# Minibinder edits against a Rhizobium acyl carrier protein

The target is an acyl carrier protein from Rhizobium, or possibly one domain of it. Its site is a largely helical surface of hydrophobic side chains mixed with charged ones, against which the 93-residue starting minibinder lays two helices. Every structure and binding outcome here comes from computation, not experiment.

Target sequence: MFDIIIRSALDIVGRSERLIEAMRRLLLSDGLDEVEVYELDYEIERLGDVVFNVDEAVRSLARTLECWPQTALAHEIRRTLH

Starting binder: EEKEEKKEEEKALSEIQEALKELMEEFEALLAEIAKQIEKMEKEGKKEKKKKLKRLKKSVAKVQEKFMPILFFLYVAQVLLEAFKEPEEDEDE

In silico complex, binder last:
Amino acid sequence: MFDIIIRSALDIVGRSERLIEAMRRLLLSDGLDEVEVYELDYEIERLGDVVFNVDEAVRSLARTLECWPQTALAHEIRRTLH
Amino acid sequence: EEKEEKKEEEKALSEIQEALKELMEEFEALLAEIAKQIEKMEKEGKKEKKKKLKRLKKSVAKVQEKFMPILFFLYVAQVLLEAFKEPEEDEDE
């Protein structure tokens, strides 16, 4: 579960580094090709998809822990104290 | 004993958060540079290049919007990792 969050976050880092590289190249060029801008926007949408997946994973984890940890935490505390 | 896997996950989350903060700073710097270039093109009367730079500026701003929630969500994940120490994660579902 945390592995999915970590792997997806690393994917976001990699995509962001490539986006910065592409944006800097376009900034320094004499012109912006419409195809290059379209490809840039496409990659930005793909980045957003990965961010959404992390959001969903964290929300799912929080809901699971809200139900599970209250019961498990109480049980574990009592076990530790006795 | 079993804390090594948790330490690795905490370290990984912390390193990723640091990398994302640095990337956010790079996007902010890029946006500022684009704004400078737009002003330059306006003074030089280069309308077509100015229009293209404004389009690029919009794309950078869109990436910044994607970034606004991610650091918060990774912080929440780190807090949950601390609270959810050794569970067999697939058993509750």

All edits are in the binder. Each trial is made on, and compared with, the parent sequence, meaning the best design so far.

## Trial 1: E26S + E48S + K49T

Binder E26 packs against target I20 and forms a salt bridge with target R24. Binder K49 pairs with target D30, while binder E48 has no steady partner. The modelled interface deteriorates sharply, and no reliable pose emerges. Losing both salt bridges is a plausible cause.

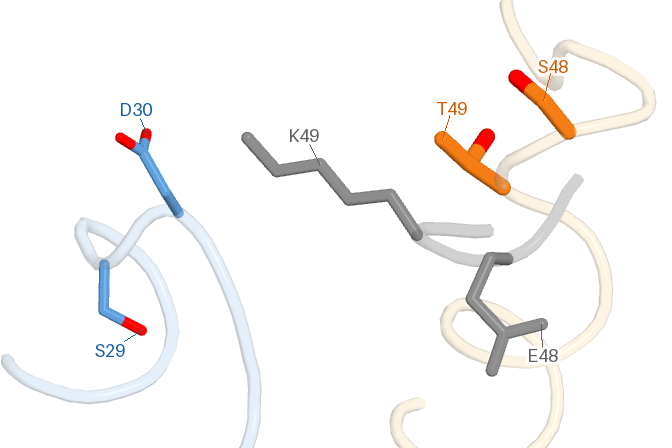
K49T and E48S overlaid on the parent pose near target S29 and D30, with old side chains gray, new ones orange and target residues blue. Throughout, dashed lines are the polar contacts of just the one model drawn; only those that persist from model to model count as bonds in the text.

## Trial 2: F27Y + K52Y + F84D

Binder F27 rests on target S16, I20 and M23, binder K52 on target L32, and binder F84 on target F2, L65 and W68. The predicted effect is negative. In a different pose, binder Y27 meets target I12 and hydrogen-bonds to target S16, binder Y52 has no steady contact, and binder D84 only grazes target W68. The hydrogen bond may not repay the lost hydrophobic packing.

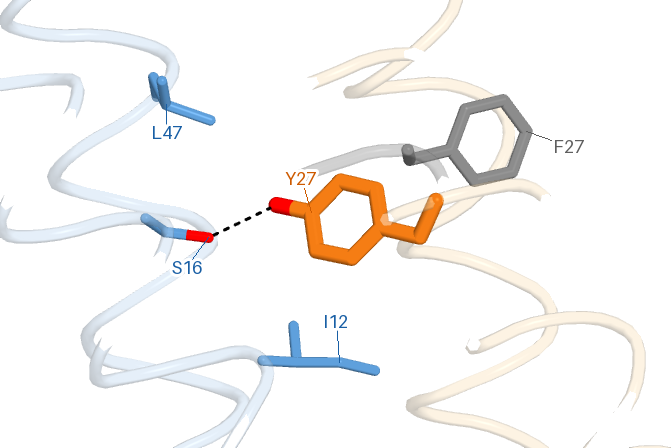
F27Y with target I12, S16 and L47, the old binder overlaid on the new pose.

## Trial 3: L20D + A29E + F73N

Binder L20 touches target V13, binder F73 lies against target D55 and V58, and binder A29 makes no lasting contact. Predicted affinity is much lower. The binder finds no convincing placement, perhaps because small polar side chains now face the target's valines.

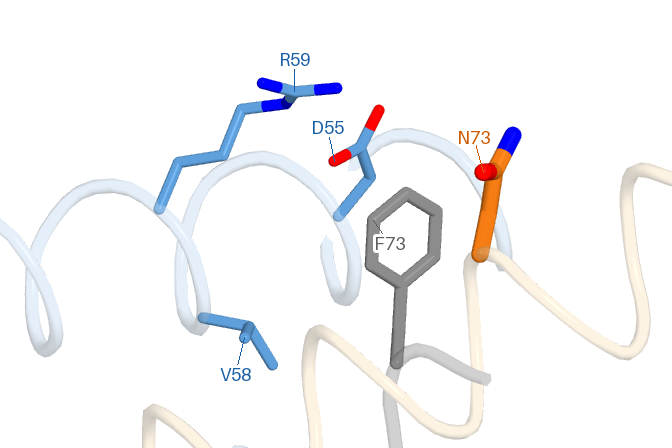
F73N overlaid on the parent pose beside target D55, V58 and R59.

## Trial 4: E9M + L56I + F84E

Binder E9 touches target I6 and sits near the like charge of target D3. Binder L56 covers target M23, L26 and L27, and binder F84 meets target F2, L65 and W68. Predicted affinity is about the same, so the parent sequence stays. In a new pose, binder M9 reaches target L61, T64, L65 and W68, binder I56 loses target L27, and binder E84 has no steady partner. Gains and losses may cancel.

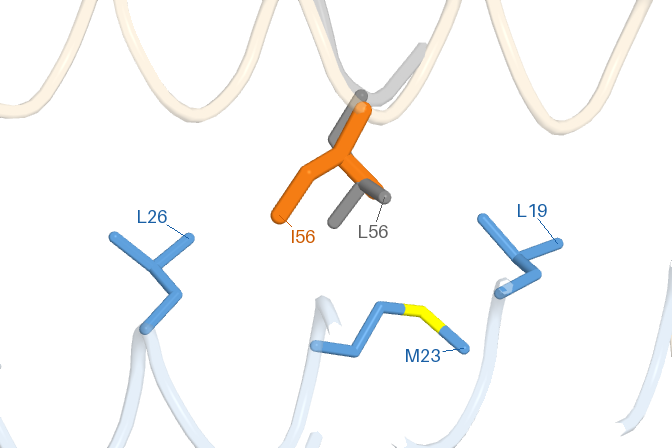
L56I with target L19, M23 and L26, the old binder overlaid on the new pose.

## Trial 5: F27L + E33P + P87V

Binder F27 contacts target S16, I20 and M23, binder E33 leans on target L27, and the binder's loop residue P87 has no regular contact. The combination is expected to hurt badly, leaving no dependable pose. Proline lacks the backbone NH that helices hydrogen-bond through, so it may distort the first helix, though the smaller residue at 27 could also matter.

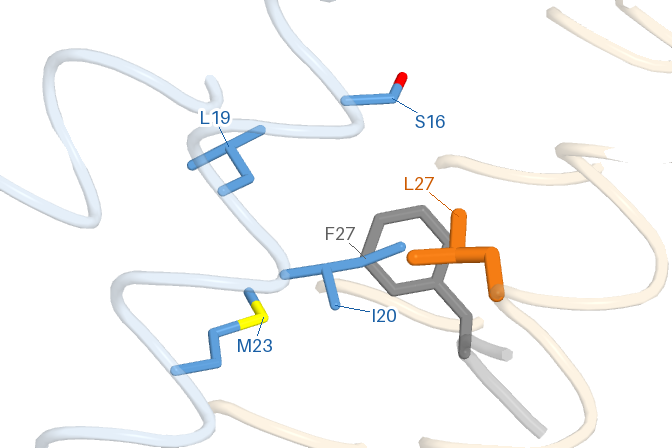
F27L overlaid on the parent pose beside target S16, L19, I20 and M23.

## Trial 6: I16W + I34F + F73W

Binder I16 sits against target I6, A9 and L10, binder I34 against target L27, and binder F73 against target D55 and V58. These edits are expected to reduce affinity. Binder W16 trades target L10 for I5, binder F34 adds target M23, and binder W73 spreads onto target I12, V51 and V54 while hydrogen-bonding to target D55. However, the pose shifts: binder L13 leaves target I6, and binder A19 and L20 leave target V13. The added bulk may lever that stretch of helix away.

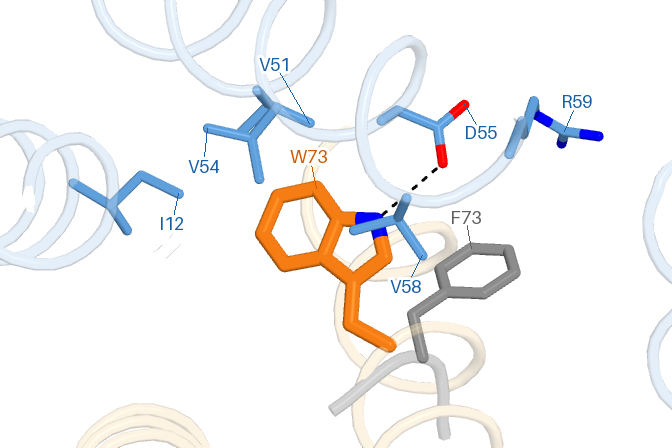
F73W with target I12, V51, V54, D55, V58 and R59.

## Trial 7: L23V + E33D + F73R

Binder L23 spans target V13, S16, E17 and I20, binder E33 touches target L27, and binder F73 meets target D55 and V58. The predicted effect is roughly neutral, and nothing is carried forward. Binder V23 retains only target S16, while binder D33 pairs with target R24. Binder R73 keeps its packing and pairs with target D55, but approaches the positive target R59. The salt bridges may just offset this repulsion and the lost packing.

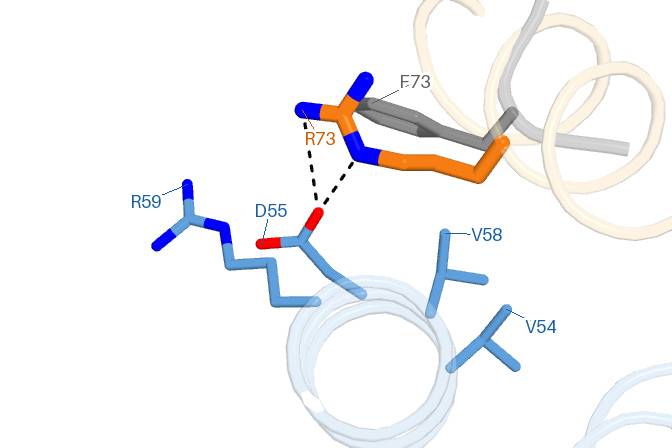
F73R with target V54, D55, V58 and R59.

## Trial 8: E9I + I16E + L23F

Binder E9 lies by target D3 and I6, binder I16 on target I6, A9 and L10, and binder L23 on target V13, S16, E17 and I20. The modelled interface deteriorates. The binder docks differently, with its I9 on target A22, M23 and L26 and its F23 on target I5, S8 and A9. Binder E16 touches target R15 and hydrogen-bonds to target S16. A charge at 16 probably suits the original hydrophobic patch poorly.

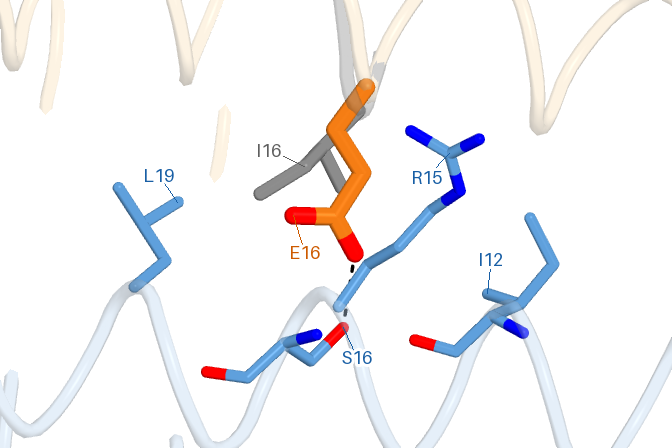
I16E with target I12, R15, S16 and L19, the old binder overlaid on the new pose.

## Trial 9: K52P + L53Q + L74F

Binder K52 contacts target L32, binder L53 brushes target L27 and L32, and binder L74 rests on target A9. The predicted effect is strongly negative. The pose changes, bringing binder P52 and Q53 to target W68 and leaving binder F74 without steady contact. Proline may disrupt the second helix, but its effect is not isolated.

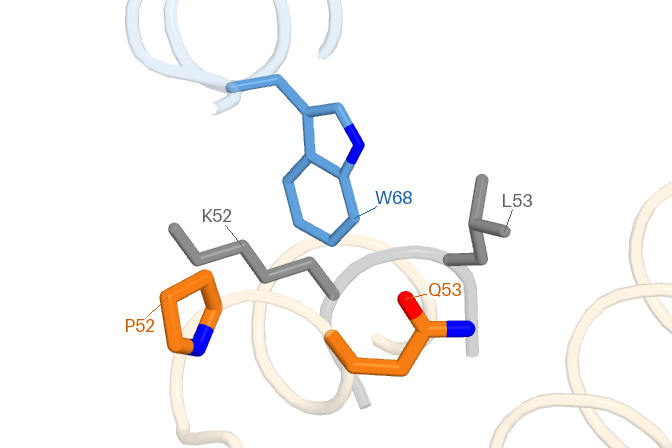
K52P and L53Q with target W68, the old binder overlaid on the new pose.

## Trial 10: L23K + F84Q + D92I

Binder L23 packs along target V13, S16, E17 and I20, binder F84 touches target F2, L65 and W68, and binder D92 has no stable partner. Predicted affinity barely moves, and the parent sequence remains. Binder K23 loses target V13 but forms a salt bridge with target E17, binder Q84 keeps only target W68, and binder I92 stays unengaged. Lysine likely fits because its carbon chain can pack while its tip reaches the acid.

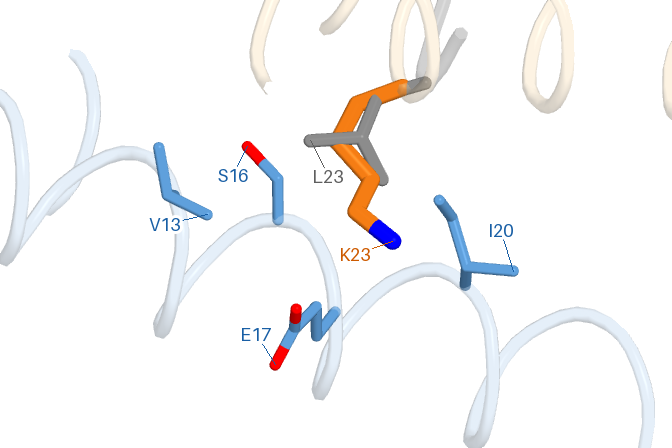
L23K with target V13, S16, E17 and I20.

## Trial 11: E9Q + L20W + S59T

Binder E9 is beside target D3 and I6, binder L20 touches target V13, and binder S59 hydrogen-bonds to target D41. The edits are expected neither to help nor to hurt appreciably, and are not kept. In another pose, binder W20 packs on target I5 and A9 and hydrogen-bonds to target S8, while binder Q9 and T59 lack steady contacts. The tryptophan may compensate for those losses.

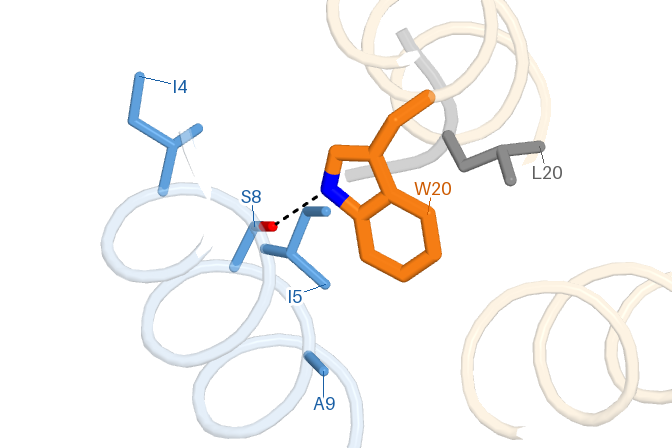
L20W with target I4, I5, S8 and A9, the old binder overlaid on the new pose.

## Trial 12: F73H + L74N + L80E

Binder F73 contacts target D55 and V58, binder L74 target A9, and binder L80 target F2, L61, A62 and L65. Predicted affinity falls steeply. The binder relocates, putting its H73 on target I4 and I5, its N74 on target I5 and its E80 on target M1. Making this hydrophobic stretch polar probably removes an anchor.

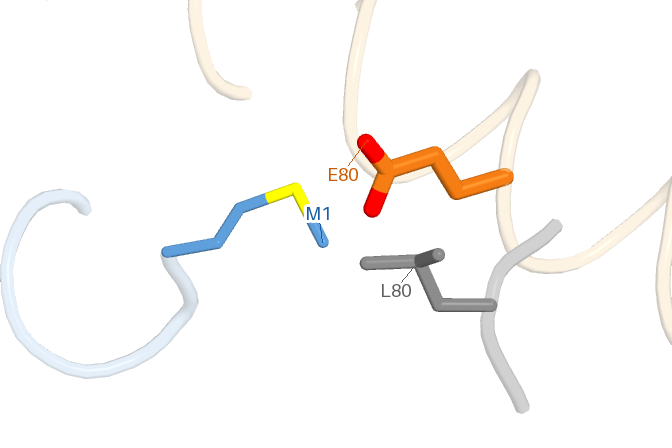
L80E with target M1, the old binder overlaid on the new pose.

## Trial 13: L20P + P69I + E89D

Binder L20 sits on target V13, binder P69 skims target V51, and binder E89 has no consistent contact. The modelled interface deteriorates severely, with no trustworthy pose. A proline within the first helix is the likeliest culprit.

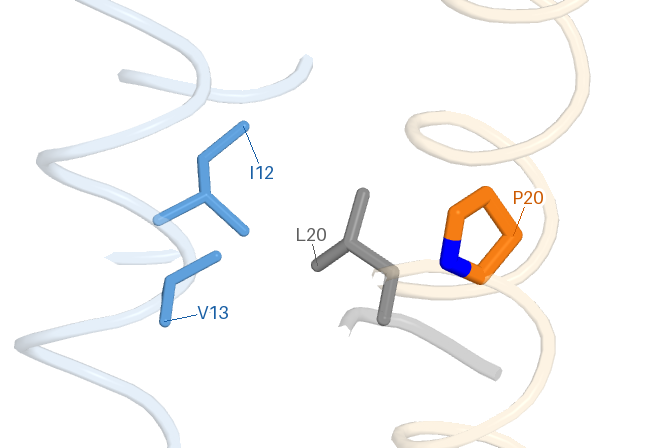
L20P overlaid on the parent pose beside target I12 and V13.

## Trial 14: E9I + L56F + P69S

Binder E9 touches target I6 near the acidic target D3, binder L56 covers target M23, L26 and L27, and binder P69 grazes target V51. This set is expected to enhance affinity, and the variant becomes the parent sequence. Binder I9 packs on target F2 and I6 without the charge repulsion. Binder F56 keeps the leucine's partners and adds target L32, which binder L53 now also packs against. Binder S69 still only skims target V51, though removing proline may steady the helix. Fuller hydrophobic coverage is a likely contributor, but no edit earns sole credit, and E9I also appears in trial 8, where the predicted effect is negative.

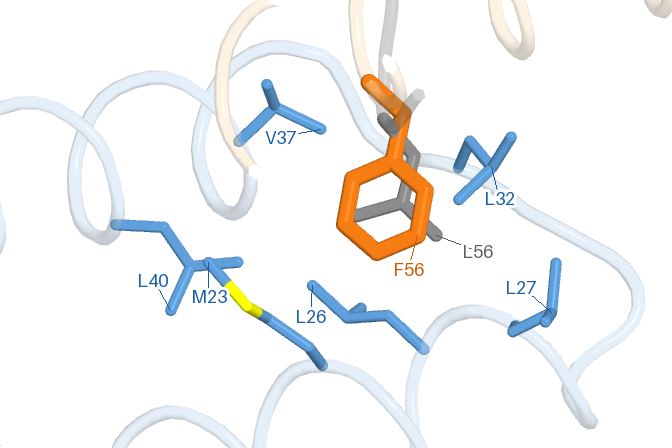
L56F with target M23, L26, L27, L32, V37 and L40.

## Trial 15: A12Q + F73I + F84V

In the new parent sequence, binder A12 touches target I6, binder F73 contacts target V51, V54, D55 and L81, and binder F84 meets target L65. The modelled interface improves, and these edits are carried forward. Binder Q12 and V84 keep the same partners, binder I73 settles on target V54, D55 and V58, and binder A77 loses target I5. Isoleucine may fit the valines more snugly, but the contacts do not clearly explain the gain.

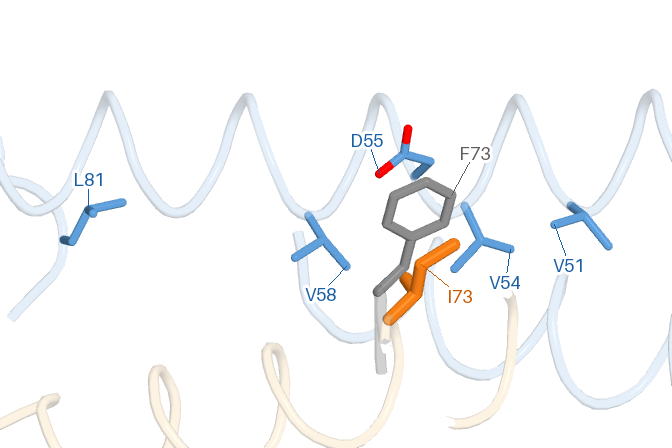
F73I with target V51, V54, D55, V58 and L81.

## Trial 16: K49T + I70L + P87A

Binder K49 forms a salt bridge and a backbone hydrogen bond with target D30. Binder I70 packs on target I12, V51 and V54, and binder P87 has no steady partner. Predicted affinity is lower, so the parent sequence stands. Binder T49 loses target D30, binder L70 loses target V51, and binder A87 picks up target W68. As in trial 1, threonine seems a poor substitute for a long, positive side chain, although neither trial isolates it.

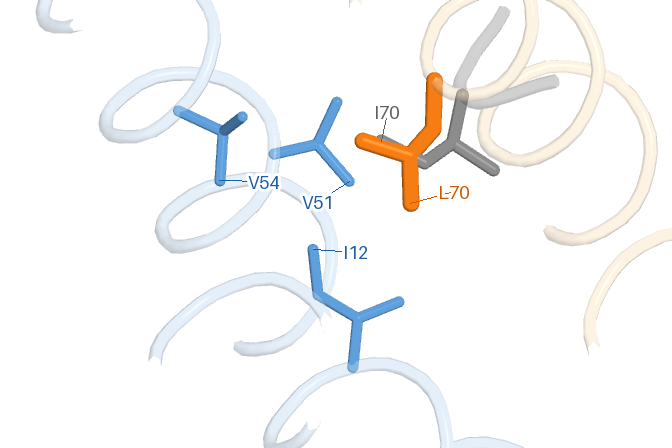
I70L with target I12, V51 and V54.

## The best design

The trial 15 variant is best overall, carrying E9I + A12Q + L56F + P69S + F73I + F84V. Its interface is confidently modelled, and its predicted affinity is far higher than the starting binder's.

Final binder: EEKEEKKEIEKQLSEIQEALKELMEEFEALLAEIAKQIEKMEKEGKKEKKKKLKRFKKSVAKVQEKFMSILFILYVAQVLLEAVKEPEEDEDE

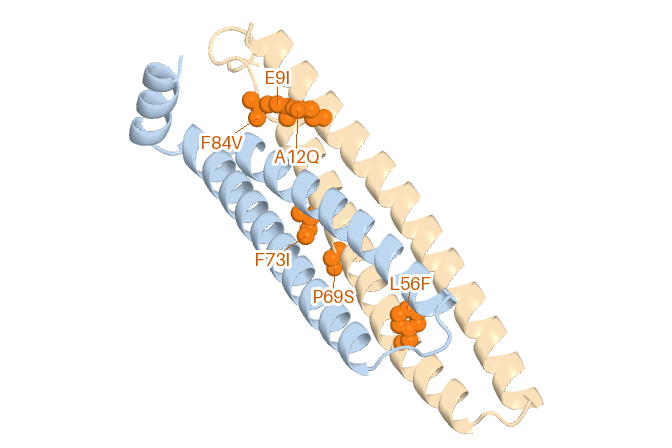
The final complex, with the target pale blue, the binder pale orange and side chains that differ from the start as orange spheres.

## What the target wants

The predictions favor continuous hydrophobic packing from both helices. On the first, aliphatic binder residues 9, 13, 16 and 20 cover target F2, I6, A9, L10 and V13, while binder F27 and L30 cover target I20 and M23. On the second, phenylalanine at binder 56 suits target M23, L26, L27 and L32, isoleucines at 70 and 73 suit the valines from target V51 to V58, and leucine at 80 suits target L61, A62 and L65.

The favored design also keeps polar pairs: binder E26 with target R24, binder K49 with target D30, binder R55 with target E34, and binder S59 with target D41. Binder positions 23 and 84 appear more tolerant, and arginine at 73 can pair with target D55.

The predictions argue against new helical prolines, acids at binder 16, 20 or 80, threonine at 49, and several bulky aromatics added at once. Because every trial combines edits, each of these preferences is an inference.